Client: The residue that catches my eye at this site is a loop arginine, with light-chain aspartates gathered around it. It belongs to the target, UPF0235 protein EDC61_10685 from Pseudomonadota.

The target sequence is: MLIPAWLRPANGGCELALHIQPGASKSGIAGLHGEALKVRIQAPPVEGAANAALLAFIAKALGLAPREVKLLRGEKSRQKTLWVALTPEAVLARLELPPT

The starting antibody Fv is: VH: EVQLVESGGGLVQPGGSLRLSCAASGFTFSNGGMNWVRQAPGKGLEWVGEISSEVLDYTTHYAESVKGRFTISRDDSKNSLYLQMNSLKTEDTAVYYCARLGGLLILRGGQYEYVAPWGQGTTVTVSS VL: DIVMTQTPLSLSVTPGQPASISCKSSQSLDNDGEDDFLNWVLQKPGQSPQRLIYEASKRDSGVPDRFSGSGSGTDFTLKISRVEAEDVGVYYCMQDDAPITFGQGTKLEIK

Folding the sequences together gives this model.
């Protein structure tokens, strides 16, 4: 299975390269931004609020506990890297995205 | 092939009820929100309402013109979206479309593509 | 609700000539100066609507490059560089933040 560019195995799980669109009326996967997965986030575009909402959304979408989802890079950037305690294949399956 | 197919339209008297269905195929239905949009004869498009995915707890929102009379539901195991219409009025006469207005990712030729499919529509006529 | 206002409501174009449709929103659709919540939708005669443009300027897959979207904030434009017979129909702008709202539509005809 070919792994999308926005997924990379790392540190006993995988990293997700995301592009974040805050200030949306509802959260959800909204396509691609370059090689990153684009995610709309229901949160004001205020420092910290969008990050907390993003982590909660990803944890819920993947069925993970809060400690199993971490923001690694991009705290003040729309380009964020998250770590999750899942294989790339499990991430694709739980987001219900077709395998490559 | 990505498809949305509405059914259940027909002729109904004012005050009546009707249930529309939308069958989805060729994509993962369960991972995103769904919408109903209507178009009265000779008129433009009007959003009716939405229902979110399970991740967002199936939350619904409605246009003010239908709030309290229309109920949107979905059954992810059947890849189906529903619109229950009660207390119908003549101004509810329209073609009703189901649509994935928030879009979805599909795989074509080894690459993800972002698309926003609409159904073919089903006609509801409310007339005495 | 965010009101979307299109101009013109109708236009008739000679094949091969450009067309331009304006859409104004009653509130800013600007998320951060990049990813506006604005879509363009085409309904060809006898067909269901289809999305052409999302995020103000991004073409859906399979949409010819003669279609371009621009603008931000409250003012948006759809341009067709060379109108073809297959482009006839009604064009709607749509903001996709809830509650979703559409412009009145612009009917494009070939003269």
């Amino acid at each position: 299975m070919l792994i999308p560019a926005w997924l990379r195995p790392a540190n006993g799980g995988c990293e997700l390269a995301l592009h974040i669109q805050p200030g949306a009326s509802k959260s959800g996967i909204a396509g691609l931004h370059g090689e990153a997965l684009k995610v709309r986030i229901q949160a004001p575009p205020v420092e910290g609020a969008a990050n907390a909402a993003l982590l909660a959304f990803i944890a819920k979408a993947l069925g993970l506990a809060p400690r199993e989802v971490k923001l690694l890079r991009g705290e003040k950037s729309r380009q964020k890297t998250l770590w999750v305690a899942l294989t790339p294949e499990a991430v694709l399956a739980r987001l219900e995205l077709p395998p490559t | 092939e990505v498809q949305l197919v509405e059914s259940g339209g027909g002729l109904v008297q004012p005050g009546g009820s009707l249930r529309l269905s939308c069958a989805a195929s060729g994509f993962t239905f369960s991972n995103g929100g769904m919408n109903w949009v209507r178009q009265a004869p000779g008129k433009g498009l009007e959003w009716v309402g939405e229902i979110s995915s399970e991740v967002l707890d199936y939350t619904t929102h409605y246009a003010e013109s239908v709030k309290g009379r229309f109920t949107i539901s979905r059954d992810d195991s059947k890849n189906s979206l529903y619109l229950q219409m009660n207390s119908l009025k003549t101004e509810d006469t329209a073609v009703y479309y189901c649509a994935r207005l928030g879009g979805l990712l599909i795989l074509r030729g080894g690459q993800y593509e972002y698309v926003a499919p609409w159904g073919q529509g089903t006609t509801v006529t409310v007339s005495s | 609700d965010i009101v979307m206002t299109q101009t013109p409501l109708s236009l008739s174009v000679t094949p091969g000539q450009p067309a331009s449709i304006s859409c104004k929103s009653s509130q800013s659709l600007d998320n951060d100066g990049e990813d506006d919540f604005l879509n363009w939708v085409l309904q060809k005669p006898g067909q269901s609507p289809q999305r052409l443009i999302y995020e103000a300027s991004k073409r859906d897959s399979g949409v010819p490059d003669r279609f371009s979207g621009s603008g931000s904030g409250t003012d948006f434009t759809l341009k067709i560089s060379r109108v073809e017979a297959e482009d006839v129909g009604v064009y709607y702008c749509m903001q996709d933040d809830a509650p979703i709202t559409f412009g009145q539509g612009t009917k494009l005809e070939i003269k």

Consultant: That is Arg78, one of several basic residues at the site, along with Lys26, Lys38, Arg40 and Lys60. The structures and binding effects here are predictions, not measurements, and may be mistaken. Antibody residues carry HC or LC for heavy or light chain, numbered sequentially along each; unprefixed residues are the target's.

Client: What does HC Asn31Arg, in CDR-H1, do?

Consultant: It ranks worse than the starting design, which remains the baseline. The asparagine rests against Glu96 and hydrogen-bonds to the backbone of Leu95 and Glu96. The arginine cannot be placed reliably, so its contacts offer no explanation.

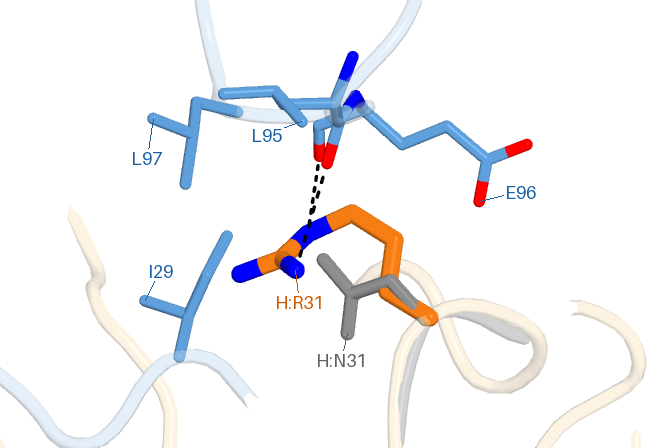
HC Asn31Arg is shown with the old side chain in gray, the new one in orange, and target residues Ile29, Leu95, Glu96 and Leu97 in blue. Each close-up shows one of several predicted models, with close polar atoms joined by dashes; a bond that most other predictions lack is treated as absent in the text.

Client: And the combination HC Asn31Arg/HC Leu56Asn/LC Phe37Ile?

Consultant: This candidate ranks better and becomes the baseline. HC Arg31 forms a salt bridge with Glu96 and hydrogen-bonds to the backbone of Ala61 and Arg94. In CDR-H2, HC Asn56 trades leucine's packing against Ser27 and Phe57 for a hydrogen bond to the Ser27 backbone. In CDR-L1, LC Ile37 only grazes Gln21 and Arg40, where the ring lies against both and Ala24. Since the arginine alone is unfavorable, its partners probably matter, but this comparison cannot divide the credit.

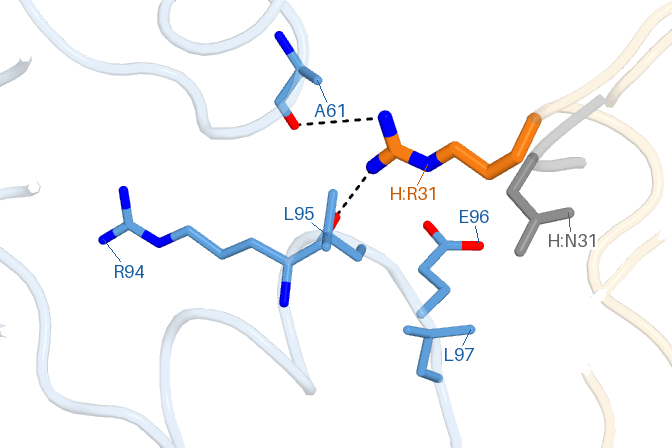
HC Asn31Arg is shown with target Ala61, Arg94, Leu95, Glu96 and Leu97.

Client: How about LC Ile100Tyr, in CDR-L3?

Consultant: The modelled interaction gets stronger, and the replacement is kept. Isoleucine has no lasting contact with the target, whereas tyrosine hydrogen-bonds to Lys26. Its longer reach and polar tip plausibly suit that lysine. Nearby, the LC Asp96 backbone gains a hydrogen bond to Arg40.

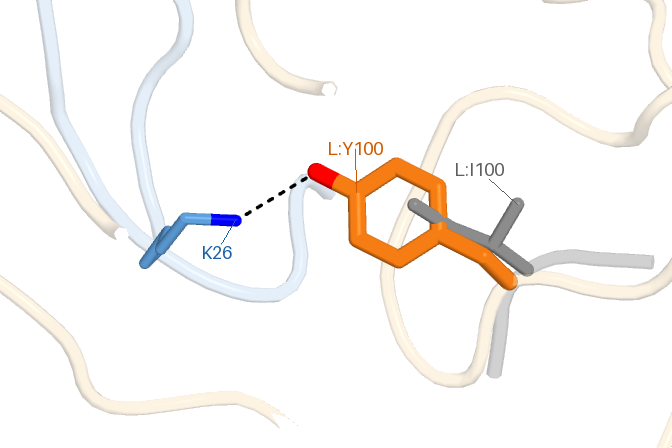
LC Ile100Tyr is shown beside target Lys26.

Client: What happens with LC Asn31Pro, in CDR-L1?

Consultant: It is computed to be favorable and joins the baseline. The asparagine touches Gln21, Pro22 and Arg78 and hydrogen-bonds to the latter two, while proline makes no steady contact. The contacts therefore do not explain the gain. Proline's restricted backbone might hold the loop in a useful shape, but that is conjecture.

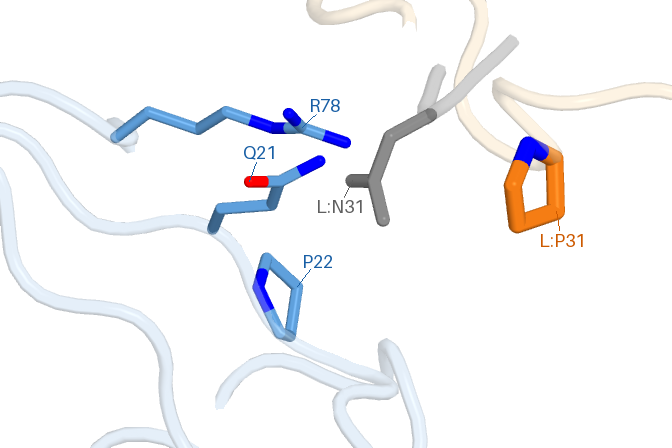
LC Asn31Pro is shown with target Gln21, Pro22 and Arg78.

Client: And HC Tyr112Leu, in CDR-H3?

Consultant: That ranks worse, so tyrosine stays. It lies against Pro4, Pro98 and Thr100 and hydrogen-bonds to the Pro98 backbone. Leucine touches Leu32 and Pro98 but lacks that bond, suggesting that hydrophobicity alone is a poor substitute for a broad ring with a hydroxyl.

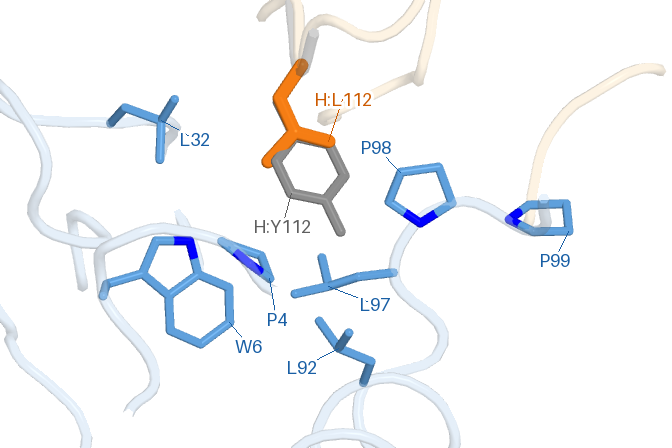
HC Tyr112Leu is shown among target residues including Pro4, Leu32 and Pro98.

Client: Where does LC Asp97Thr, in CDR-L3, land?

Consultant: It ranks far worse and is dropped. The aspartate hydrogen-bonds to both the side chain and backbone of Ser25 and forms a salt bridge with Lys26. Threonine keeps only the side-chain bond. Losing negative charge beside this basic loop is a likely cost.

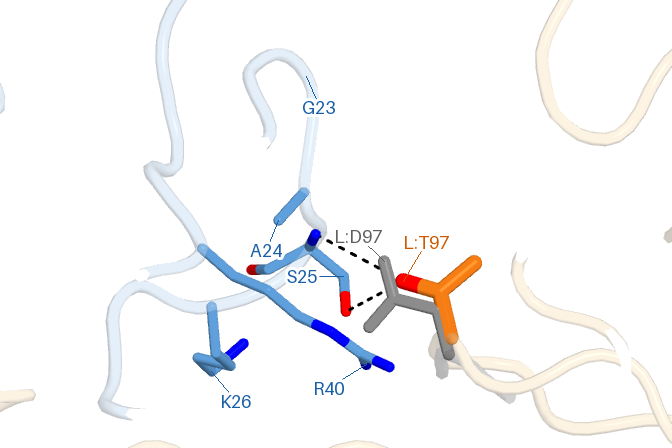
LC Asp97Thr is shown with target Gly23, Ala24, Ser25, Lys26 and Arg40.

Client: What about LC Ile37Phe, restoring the original residue?

Consultant: The modelled interaction gets much weaker, so isoleucine stays. It only brushes Gln21 and Arg40, and the restored ring has no dependable placement, leaving the cause unclear. The reversal does isolate this position: in the current baseline, isoleucine is preferred despite touching so little.

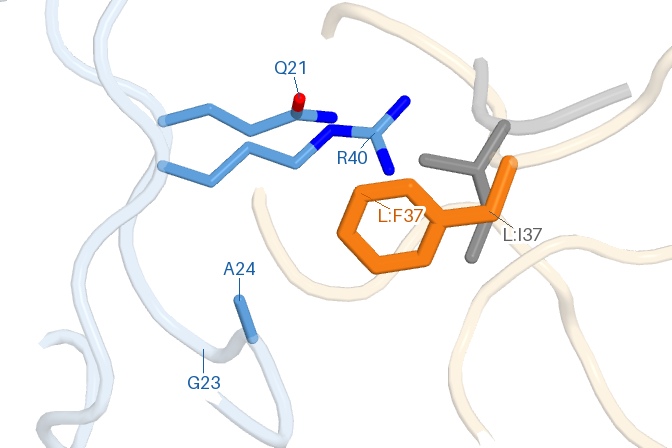
LC Ile37Phe is shown with target Gln21, Gly23, Ala24 and Arg40.

Client: How does HC Leu107Tyr, in CDR-H3, fare?

Consultant: It is computed to be unfavorable and is not kept. Leucine sits against Pro98 and Thr100, while tyrosine meets Pro99 instead. HC Tyr112 also loses its hold on Pro98 and Thr100 and shifts to Leu97. The larger side chain seems to disturb how both residues hold the target's tail.

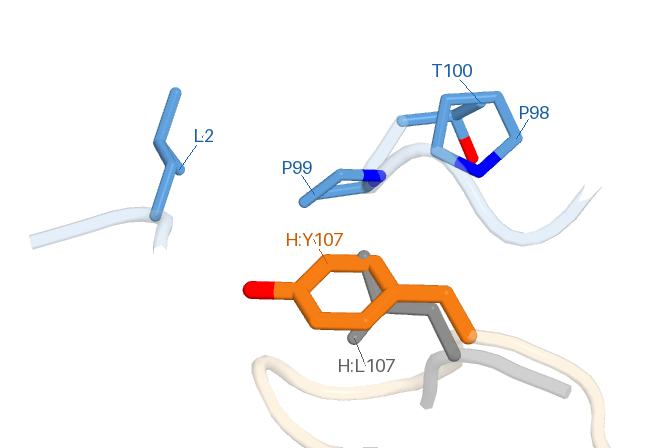
HC Leu107Tyr is shown with target Leu2, Pro98, Pro99 and Thr100.

Client: And LC Asp32Pro, in CDR-L1?

Consultant: This candidate ranks far worse, leaving the baseline unchanged. The aspartate forms a salt bridge with Arg78; proline makes no sustained contact, and LC Glu34 stops touching Arg78 too. Unlike the proline next door, this one removes a charge pair, which may explain the difference.

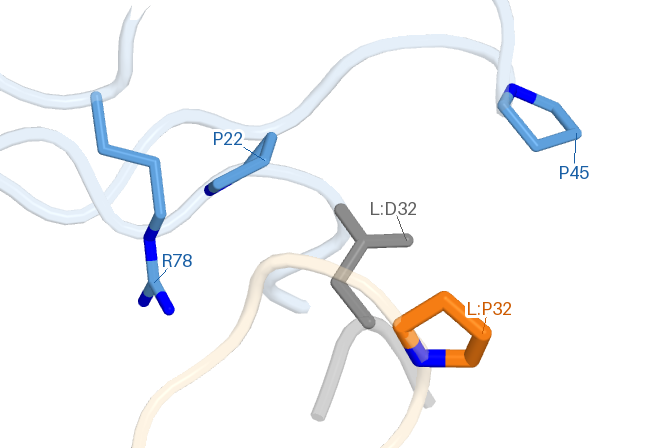
LC Asp32Pro is shown with target Pro22, Pro45 and Arg78.

Client: What comes of HC Tyr114Asn/LC Asp36Ala/LC Ile37Phe?

Consultant: The set is computed to be highly unfavorable and is discarded. In the baseline, HC Tyr114 of CDR-H3 covers Ala30 and Gly31, while in CDR-L1, LC Asp36 has no regular contact and LC Ile37 very little. None of the new residues can be positioned with confidence. The phenylalanine is very costly alone, so the other replacements cannot be judged.

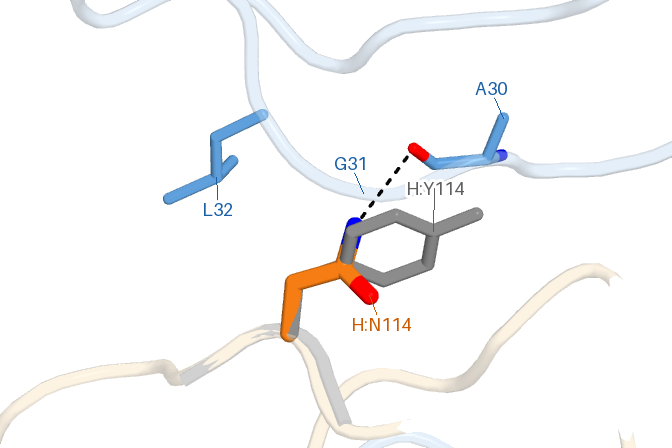
HC Tyr114Asn is shown with target Ala30, Gly31 and Leu32.

Client: What does LC Asp35Gly do in CDR-L1?

Consultant: It makes the modelled interaction much weaker, so aspartate is retained. That residue forms salt bridges with Lys38 and Arg78, hydrogen-bonds to His19 and lies against Gln21. The arrangement with glycine is uncertain, but losing the carboxylate at the centre of this network is a plausible cause.

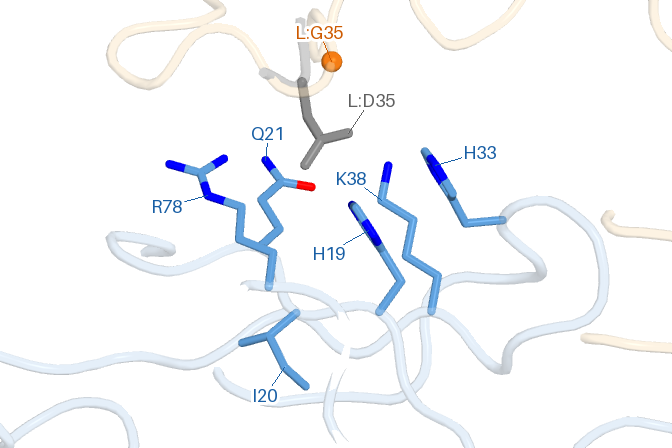
LC Asp35Gly is shown among target residues including His19, Gln21, Lys38 and Arg78.

Client: How about HC Thr28Trp, in CDR-H1?

Consultant: It ranks worse and is left out. Both residues touch Glu96 and hydrogen-bond to its backbone, and HC Ser30 even regains a hydrogen bond to Glu96. The extra bulk finds no new partner, but the contacts do not account for the decline.

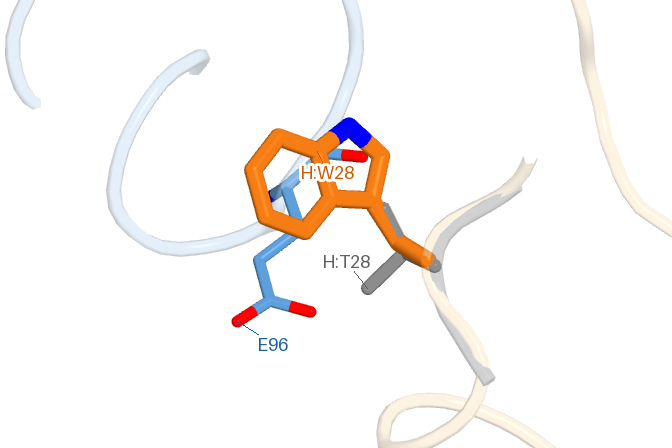
HC Thr28Trp is shown beside target Glu96.

Client: And HC Gly102Trp, in CDR-H3?

Consultant: This one ranks better and becomes the baseline. Glycine scarcely reaches Ile29, whereas tryptophan settles against Ala24, Lys26, Gly28 and Arg40. Its ring probably fills vacant space along that loop and the long basic side chains. LC Asp97 also gains a salt bridge with Arg40, and HC Asn56 now packs against Ser27.

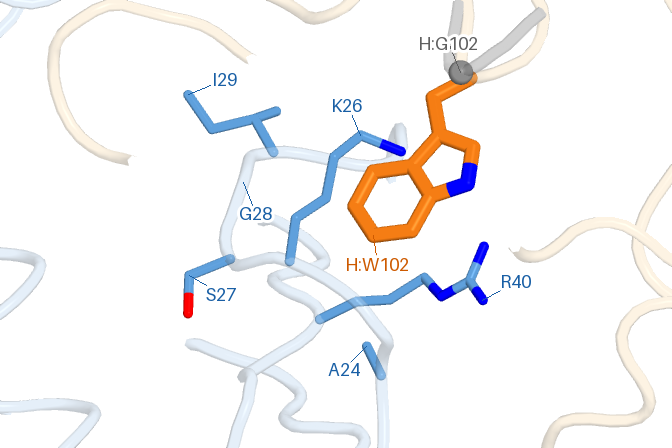
HC Gly102Trp is shown among target residues including Ala24, Lys26, Gly28 and Arg40.

Client: What about LC Ala98Tyr, in CDR-L3?

Consultant: It is computed to be very unfavorable, so alanine stays. Alanine just skims Ser25; tyrosine presses on Ser25 and Lys26 and bonds to Ser25 through its own backbone. Meanwhile HC Trp102 swaps Ala24 for Ser27, HC Asn56 loses its packing on Ser27, and HC Leu107 leaves Thr100. Crowding around an already occupied loop may outweigh the added contact.

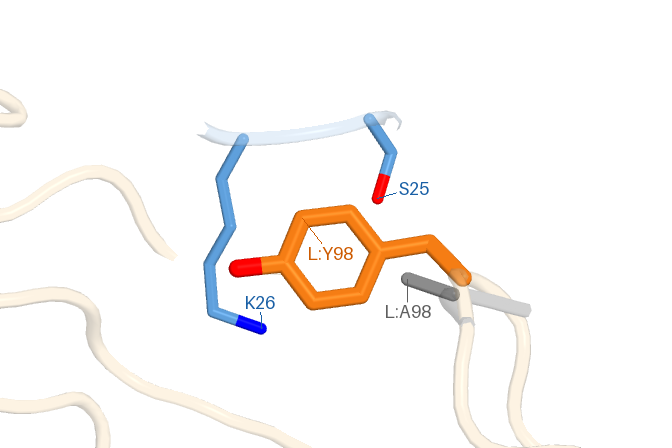
LC Ala98Tyr is shown with target Ser25 and Lys26.

Client: How does HC Gly33Glu, in CDR-H1, compare?

Consultant: It ranks about the same and is not adopted. Glycine hardly meets Lys26, and glutamate lies against it without forming a salt bridge. LC Asp97 does gain one with Lys26, while HC Arg31 loses its bond to Ala61, so the changes may cancel.

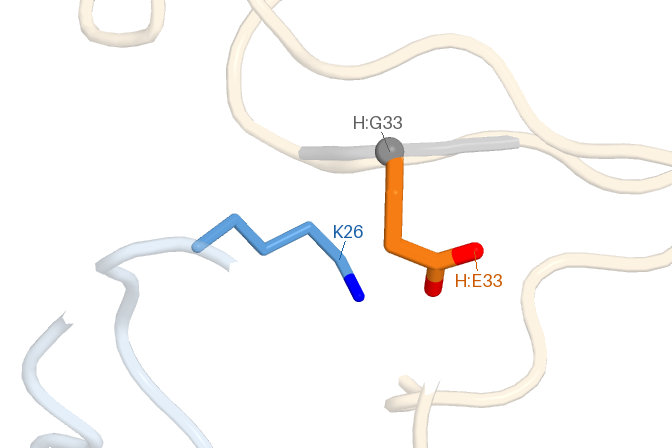
HC Gly33Glu is shown beside target Lys26.

Client: And HC Leu105Phe, in CDR-H3?

Consultant: The modelled interaction is essentially unchanged, and leucine stays. Phenylalanine keeps leucine's contacts with Gly31, Leu32 and Leu97 and adds Ile29 and Leu37. New hydrogen bonds appear nearby, but HC Trp102 loses Ala24. This hydrophobic patch seems to accept either side chain.

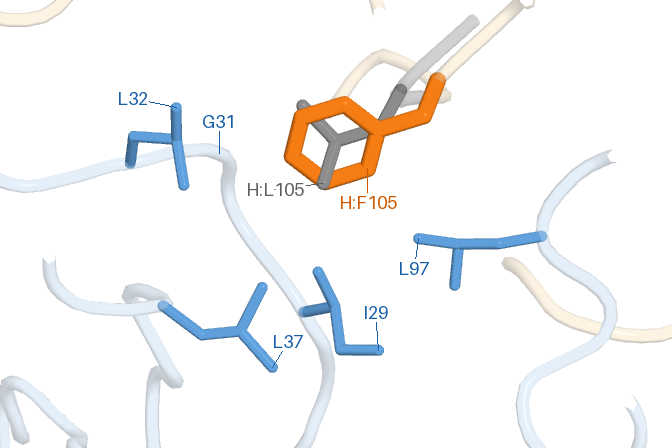
HC Leu105Phe is shown with target Ile29, Gly31, Leu32, Leu37 and Leu97.

Client: Which candidate is best overall?

Consultant: The one carrying HC Asn31Arg/HC Leu56Asn/HC Gly102Trp/LC Asn31Pro/LC Phe37Ile/LC Ile100Tyr. It ranks far better than the start, and its interface is predicted with confidence.

Its sequence is: VH: EVQLVESGGGLVQPGGSLRLSCAASGFTFSRGGMNWVRQAPGKGLEWVGEISSEVNDYTTHYAESVKGRFTISRDDSKNSLYLQMNSLKTEDTAVYYCARLWGLLILRGGQYEYVAPWGQGTTVTVSS VL: DIVMTQTPLSLSVTPGQPASISCKSSQSLDPDGEDDILNWVLQKPGQSPQRLIYEASKRDSGVPDRFSGSGSGTDFTLKISRVEAEDVGVYYCMQDDAPYTFGQGTKLEIK

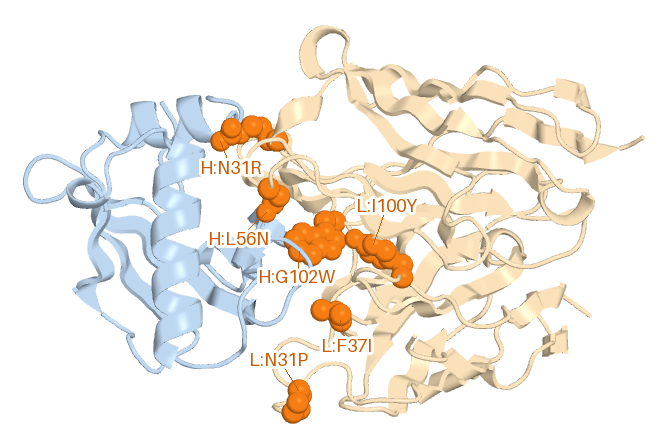
The whole final complex is shown with the target in pale blue, the binder in pale orange, and side chains that differ from the start as orange spheres.

Client: So what does this target want from a binder?

Consultant: The predictions favor acidic side chains facing its basic residues: LC Asp32 at Arg78, LC Asp35 at Lys38 and Arg78, and LC Asp97 by Ser25 and Arg40. Salt bridges from HC Glu50, HC Asp57, LC Asp30, LC Glu55 and LC Asp96 extend that pattern, though no candidate tests them.

They also favor aromatics in particular places: HC Trp102 against the Ala24 to Gly28 stretch, LC Tyr100 reaching Lys26, and HC Tyr112 beside HC Leu107 on the target's tail. HC 105 takes leucine or phenylalanine, and CDR-L1 does better with LC Pro31 and LC Ile37. HC Arg31 and HC Asn56 bond to the target's backbone, but their separate benefit is unproven.

They argue against removing the tested aspartates, restoring phenylalanine at LC 37, or putting large rings at HC 28, HC 107 or LC 98. Added bulk appears to pay only where it finds room and leaves its neighbors' contacts largely intact.